Client: A lone phenylalanine stands out among the many charged side chains of this site on a bacterial DUF2283 domain-containing protein. How does my antibody Fv meet that surface?

The target is: MKLKYFPDTDTLHITLSDGKVIETKDLNENILIDLDKDGKVISMTIEHARQKDKSLDVSYQTISSSSI

The starting design is: VH: EVQLLESGGGLVQPGGSLRLSCAASGFTLYSRYMSWVRQAPGKGLEWVSSIRVSIGEIYYADSVKGRFTISRDNSKNTLYLQMNSLRAEDTAVYYCARLVGRSISSGTPTDVWGQGTTVTVSS VL: QAVLTQPASLSASPGASASLTCTLRSGINVGDDYIYWYQQKPGSPPQYLLRYFSDSRKQQGSGVPSRFSGSKDASANAGILLISGLQSEDEADYYCMIQDDGRSVFGGGTKLTVL

Predicted starting complex, target first:
């Protein structure tokens, strides 16, 4: 998974795989998804990525499903 | 109202240069793929170049690669096509378009095309 | 070795059906791509009609009558635009198009005459 942020357009681009894109869908006016021939998501583009903040803040966390 | 308006066409000698402009209104240019498509007199449609403005993704037809440069000015909501080393075979009506293809697949299913601007390359 | 091949012309009578073909070059499988269709009348820019991948993955353009439909002939490696109930205003040039990543490729176009 690769993330690229483009400050001049406030756009976050997320690449999930290296497959060939045959279709792009709008989820809404700010979110595009790129699909292959099998409907697999190749990449996502999130425009206006900064909502309230002046800088983009990105984190990830692995949540364990351990029980005790 | 969503509109595209091309300008900058004209008569130019072989080897010359022109810059075409495409002013967008009713939508933000930087949020979608934009394309230049040309049509020589009495001929079919030929895709020339596309840009995904938000991520700077740029493509050119082999026939124009190295001679044409697609660009944008987000503050003016305007797309440009810089055409250098022009040849007689570049004579065409040039359309600016937001194609449904890579640009919009769910929502409003229609293209947006300008009326075109004519480029004539003649000695 | 054009990527997309369309017949140059086709004629059909009013009220009949026209079947316009768009054949992909060897090495490109019609089953792997959307086929986009455009109509162009003299003096006007092209207009998007529809696109077809499969019966479950297709899209009609805004305001395009349902008598326009897309399909594919896998044995001929071709996309098909079917226009039923032909009307005089359907006389136009018709282009198919495919996209390869961010590149677009148009067919040479078919001139449809309704007479």

Consultant: Every structure and binding outcome here is a computational prediction, and none comes from an assay. Numbering is sequential along each chain, and residues without a VH or VL label belong to the target.

Your phenylalanine, Phe6, lies with His13 against VH Ile55. VL Tyr34 and VL Phe53 cover Ile22, while binder arginines pair with Asp8, Glu23, Asp26 and Glu47.

Client: What happens with VH Y30R + VL D100E?

Consultant: This candidate is predicted to strengthen binding and becomes the running best. VH Arg30 keeps the tyrosine's hydrogen bond to His48 but leaves Thr9 to lie against His48 and Glu47, whose negative charge plausibly suits it. VL Glu100 preserves the salt bridge to Lys20, and neighbouring VL Asp101 gains a backbone hydrogen bond with Val21. Either mutation could be responsible.

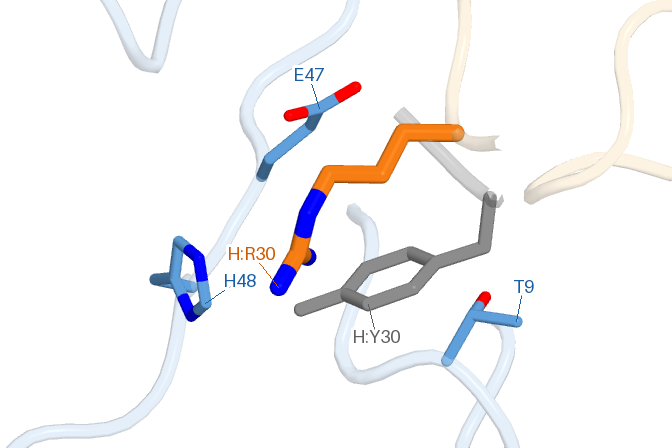
VH Y30R is shown near Thr9, Glu47 and His48, with the old side chain gray, the new one orange and target residues blue. Dashes in these pictures mark polar contacts in a single prediction; only those that persist from model to model count as bonds in the text.

Client: And VL F53Y+E100D?

Consultant: The pair comes out behind in the prediction. VL Tyr53 keeps Ile22 but loses Lys37, and the shorter VL Asp100 no longer holds Lys20. The backbone bond to Val21 also goes. Aspartate does reach Lys20 in the starting design, so length alone cannot explain this.

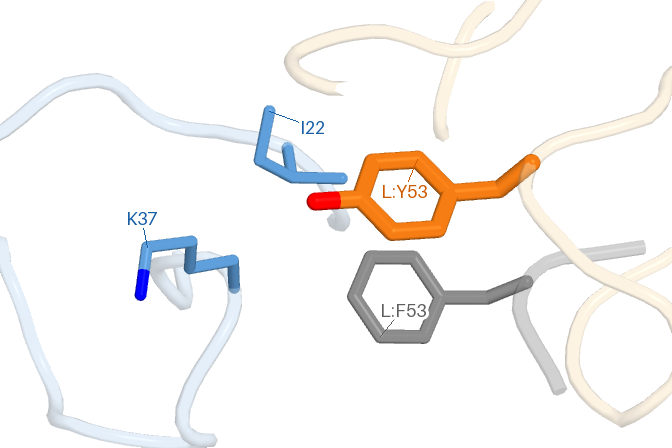
VL F53Y is shown with target Ile22 and Lys37.

Client: How does VH R102F fare?

Consultant: It is predicted to be neutral and is not kept. In this CDR-H3 position, arginine rests against Thr24, whereas phenylalanine only grazes Thr24 and Asp26. The arginine's charge apparently contributes little in this pose.

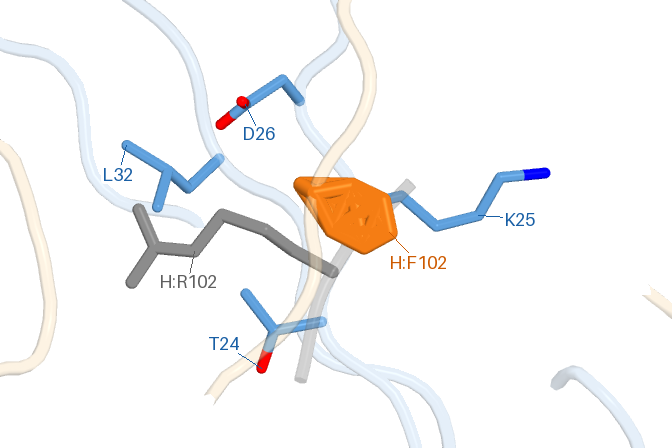
VH R102F appears beside target Thr24, Lys25, Asp26 and Leu32.

Client: What about VH R30N + VL F53E?

Consultant: Together they are predicted to destabilize the complex severely. VH Asn30 still meets Glu47 but gives up His48. VL Glu53 leaves Ile22 and scarcely reaches Lys37, so a hydrophobic contact disappears with no salt bridge there to replace it. A new bridge from VL Asp33 to Lys20 evidently cannot compensate.

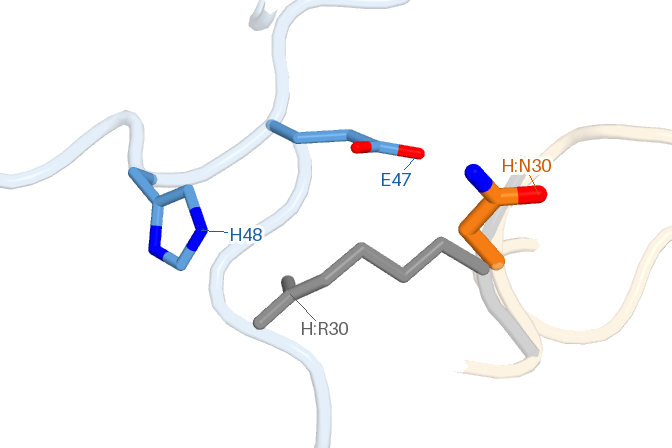
VH R30N is shown with target Glu47 and His48.

Client: What does VH R32N+I55Y do?

Consultant: The prediction is essentially unchanged, and the running best stays. VH Asn32 loses the arginine's salt bridge to Asp26. VH Tyr55 sits against Phe6 and His13, as isoleucine does, and adds a hydrogen bond to His13. A loss and a gain may be cancelling.

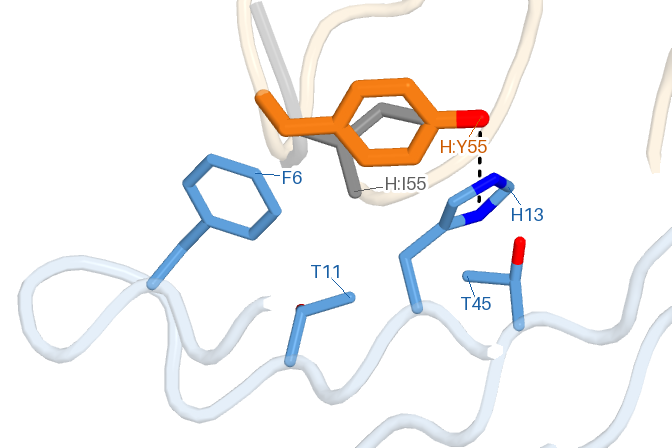
VH I55Y appears among target Phe6, Thr11, His13 and Thr45.

Client: And VL F53D by itself?

Consultant: It is predicted to weaken binding. The ring's contacts with Ile22 and Lys37 dwindle to a faint brush with Lys37, and VL Tyr34 also slips off Ile22. Despite new hydrogen bonds from VH, the loss suggests that this patch prefers a nonpolar surface to an acid, even beside a lysine.

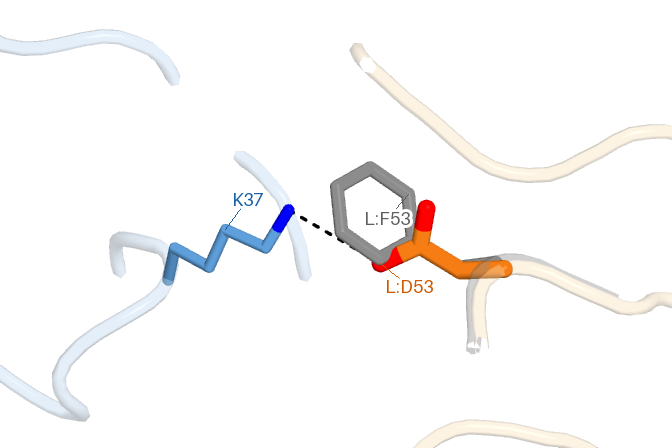
VL F53D is shown near target Lys37, with the old binder overlaid on the new pose.

Client: How about VH S54T + VL Y36F?

Consultant: The predicted effect is negative. VH Thr54 reproduces serine's contacts with Thr9 and Thr11, and VL Phe36 loses only a marginal touch on Ile22, so the local changes explain little. Farther away, VH Arg30 leaves Glu47 and VL Asp101 loses its hydrogen bonding to Val21, which may matter more.

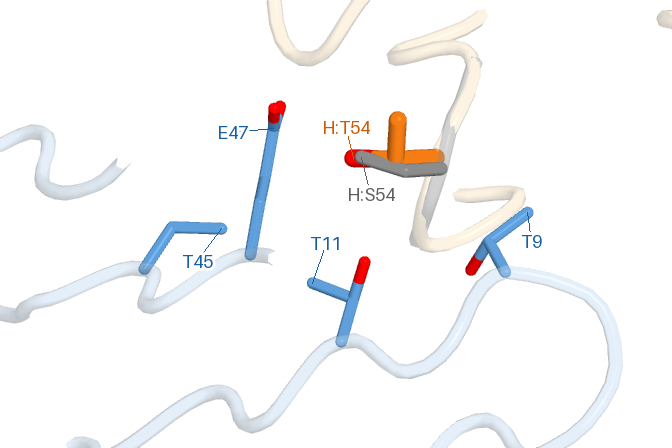
VH S54T is shown with target Thr9, Thr11, Thr45 and Glu47.

Client: What comes of VL D33Y?

Consultant: This mutation is predicted to be beneficial and joins the running best. Direct contacts do not explain it: the aspartate hardly reaches Ile22, and the tyrosine has no stable partner on the target. VH Ser103 does gain a backbone hydrogen bond to Asp26, so the effect may be indirect.

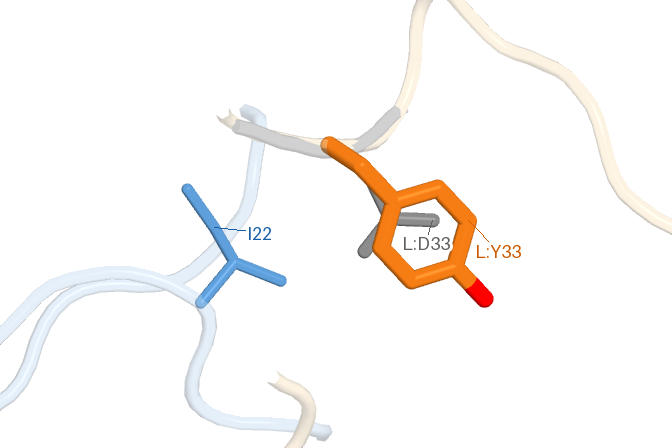
VL D33Y appears beside target Ile22.

Client: And VH G101R+R102Y?

Consultant: The pair is predicted to stabilize the complex, and both mutations are carried forward. Where glycine only skims Asp26, VH Arg101 lies against it and forms a salt bridge. VH Tyr102 gives up the old arginine's bridge to Glu29 but rests on Lys25, as VH Ile104 now does. Both hydrogen-bond to Asp26, backbone to backbone, and VL Tyr33 settles onto Ile22.

CDR-H3 seems to be pairing with an exposed strand edge, whose main chain offers hydrogen bonds regardless of side chain. Neither mutation can take the credit alone.

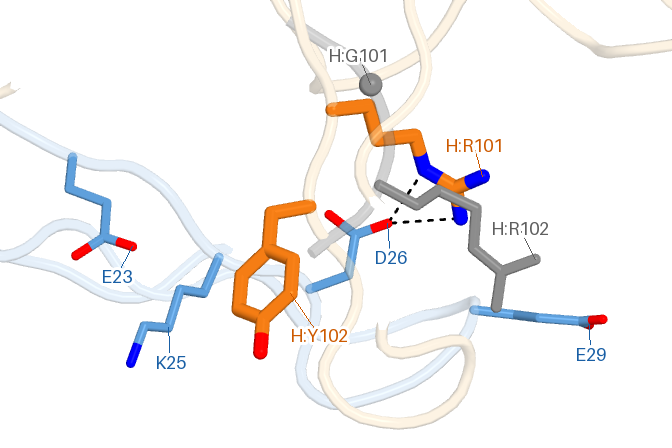
VH G101R+R102Y is shown with target Glu23, Lys25, Asp26 and Glu29.

Client: What happens with VH S103R + VL Q99G?

Consultant: This candidate comes out far behind in the prediction. VH Arg103 touches Asp26 more fully than serine does, while VL Gly99 drops a faint contact with Val21. Elsewhere, packing against Thr9, Glu23 and Thr45 is lost. Crowding by arginine or a loop loosened by glycine could each disturb the fit.

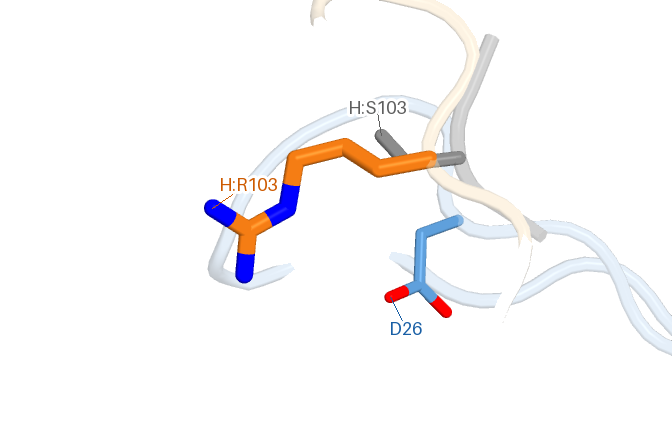
VH S103R appears next to target Asp26.

Client: How does VH I104D + VL E100D compare?

Consultant: It is predicted to be strongly deleterious. VH Asp104 loses both the Lys25 contact and the backbone bond to Asp26, and VH Arg101 lets go of Asp26 too. Since VL Asp100 forms a salt bridge with Lys20 here, the likelier cause is the new acid near Asp26, though the pair does not isolate it.

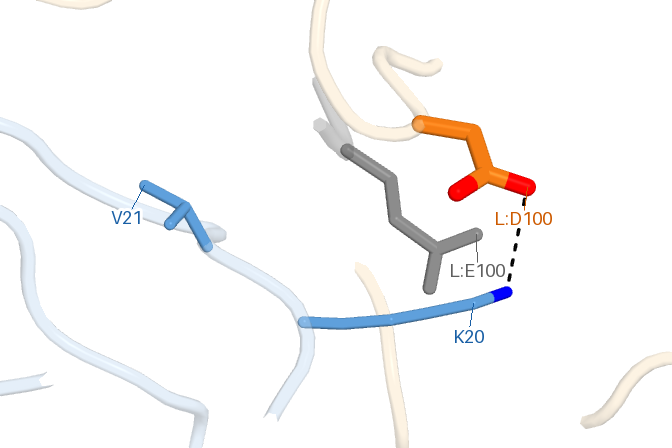
VL E100D is shown with target Lys20 and Val21.

Client: And VH R32Y alone?

Consultant: That is predicted to destabilize the complex. Arginine bridges to Asp26 and lies against Leu32, whereas tyrosine trades both for contact with Thr24. The charge pair probably helps, which would fit the earlier asparagine's cost being masked by its companion mutation.

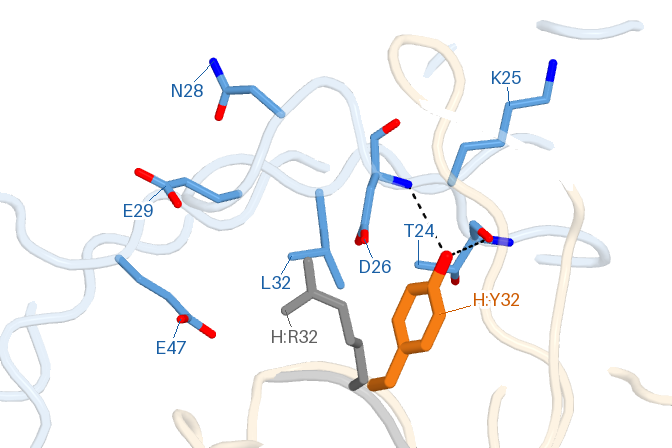
VH R32Y is shown with target residues including Thr24, Asp26 and Leu32.

Client: What about VH R30N + VL F53V?

Consultant: The predicted effect is negative. In the running best, VH Arg30 bridges to Glu47, touches His48 and hydrogen-bonds to the Thr9 backbone; asparagine merely rests against Glu47. VL Val53 loses Ile22 and Lys37, hinting that this position needs reach as well as hydrophobicity.

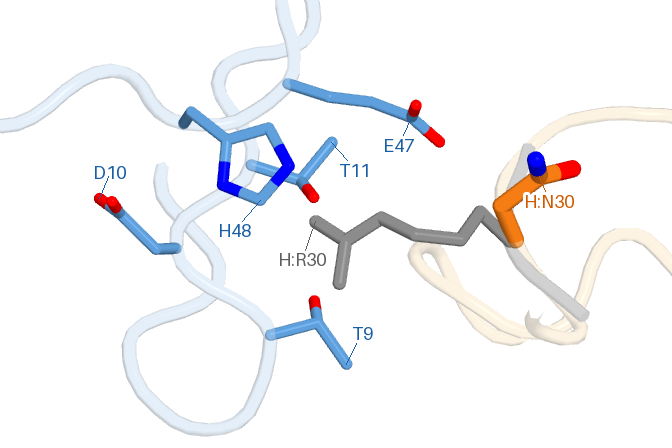
VH R30N appears with target residues including Thr9, Glu47 and His48.

Client: What does VL E100R do?

Consultant: Reversing this charge is predicted to weaken binding. Arginine still lies against Lys20, as glutamate does, but now brings positive charges close together. Repulsion is the natural inference.

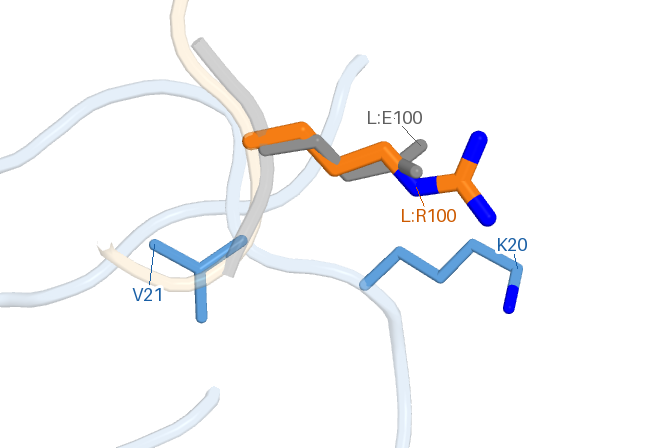
VL E100R is shown beside target Lys20 and Val21.

Client: And VH I55N + VL Y34R?

Consultant: The candidate falls far behind in the prediction, with a placement too uncertain to read new contacts from. The mutations remove the isoleucine against Phe6 and His13 and the tyrosine against Ile22 and Glu23. Polar replacements may suit those patches poorly, but that remains a guess.

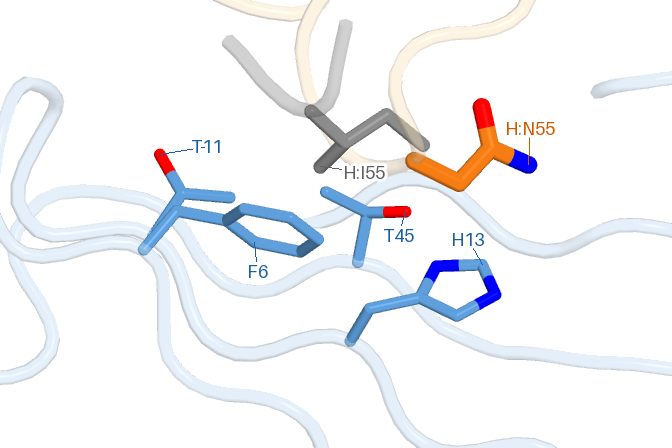
VH I55N is shown with target Phe6, Thr11, His13 and Thr45.

Client: How does VL Y34K fare?

Consultant: It is predicted to weaken binding greatly. Lysine gains a salt bridge to Glu23 but abandons Ile22, and VH loses packing against Thr9, Asp26 and Thr45. Glu23 already pairs with VL Arg51 and VL Arg57 in the running best, so another positive charge probably offers less than the ring does.

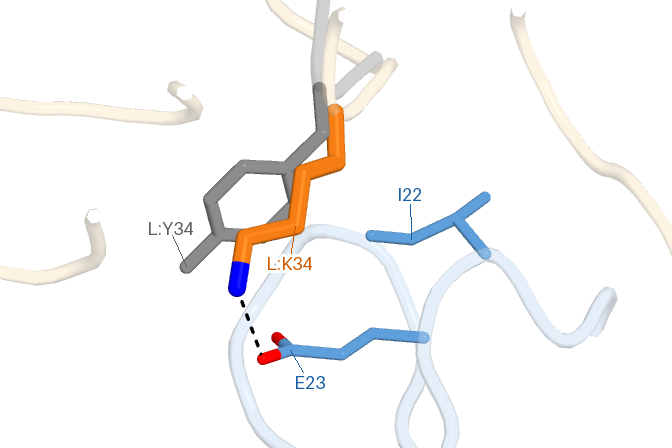
VL Y34K appears beside target Ile22 and Glu23.

Client: What about VH S103T + VL Y34V?

Consultant: These are predicted to be deleterious. VH Thr103 only brushes Asp26, like serine, and VL Val34 keeps the tyrosine's partners, Ile22 and Glu23. The cost may lie in valine's smaller surface, or elsewhere, since VH Ile104 loses Lys25 and VL Asp101 loses Lys20.

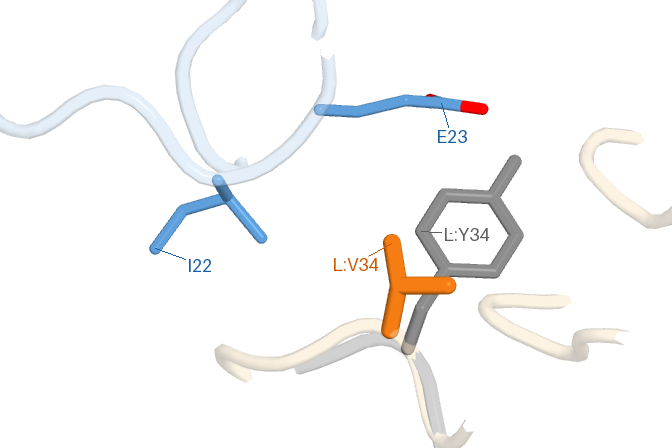
VL Y34V is shown with target Ile22 and Glu23.

Client: Which design is best overall?

Consultant: The one carrying VH Y30R+G101R+R102Y and VL D33Y+D100E. It comes out far ahead of the start in the prediction, with a confidently modelled interface.

Its sequence is: VH: EVQLLESGGGLVQPGGSLRLSCAASGFTLRSRYMSWVRQAPGKGLEWVSSIRVSIGEIYYADSVKGRFTISRDNSKNTLYLQMNSLRAEDTAVYYCARLVRYSISSGTPTDVWGQGTTVTVSS VL: QAVLTQPASLSASPGASASLTCTLRSGINVGDYYIYWYQQKPGSPPQYLLRYFSDSRKQQGSGVPSRFSGSKDASANAGILLISGLQSEDEADYYCMIQEDGRSVFGGGTKLTVL

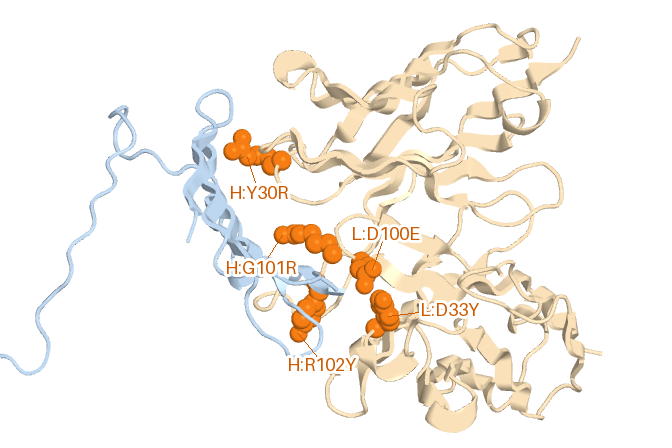
The whole final complex is shown with the target pale blue, the binder pale orange and side chains that differ from the start as orange spheres.

Client: So what does this target want from a binder?

Consultant: The predictions favor arginines facing its acids: VH Arg30 at Glu47, VH Arg32 and VH Arg101 at Asp26, and the unvaried ones at Asp8, Glu23 and Asp34. Lys20 calls for the opposite charge, an acid at VL position 100. They also favor a CDR-H3 backbone paired with Asp26, with VH Tyr102 and VH Ile104 lying against Lys25.

Around Ile22, the preferred side chains are aromatic, VL Tyr34 and VL Phe53, with tyrosine also favored over aspartate at VL position 33. Phe6 and His13 appear to suit a bulky, largely nonpolar residue at VH position 55.

The predictions argue against a positive charge beside Lys20, probably against an acid at VH position 104, and most clearly against trading the rings on Ile22 for charged side chains, even when an opposite charge sits nearby.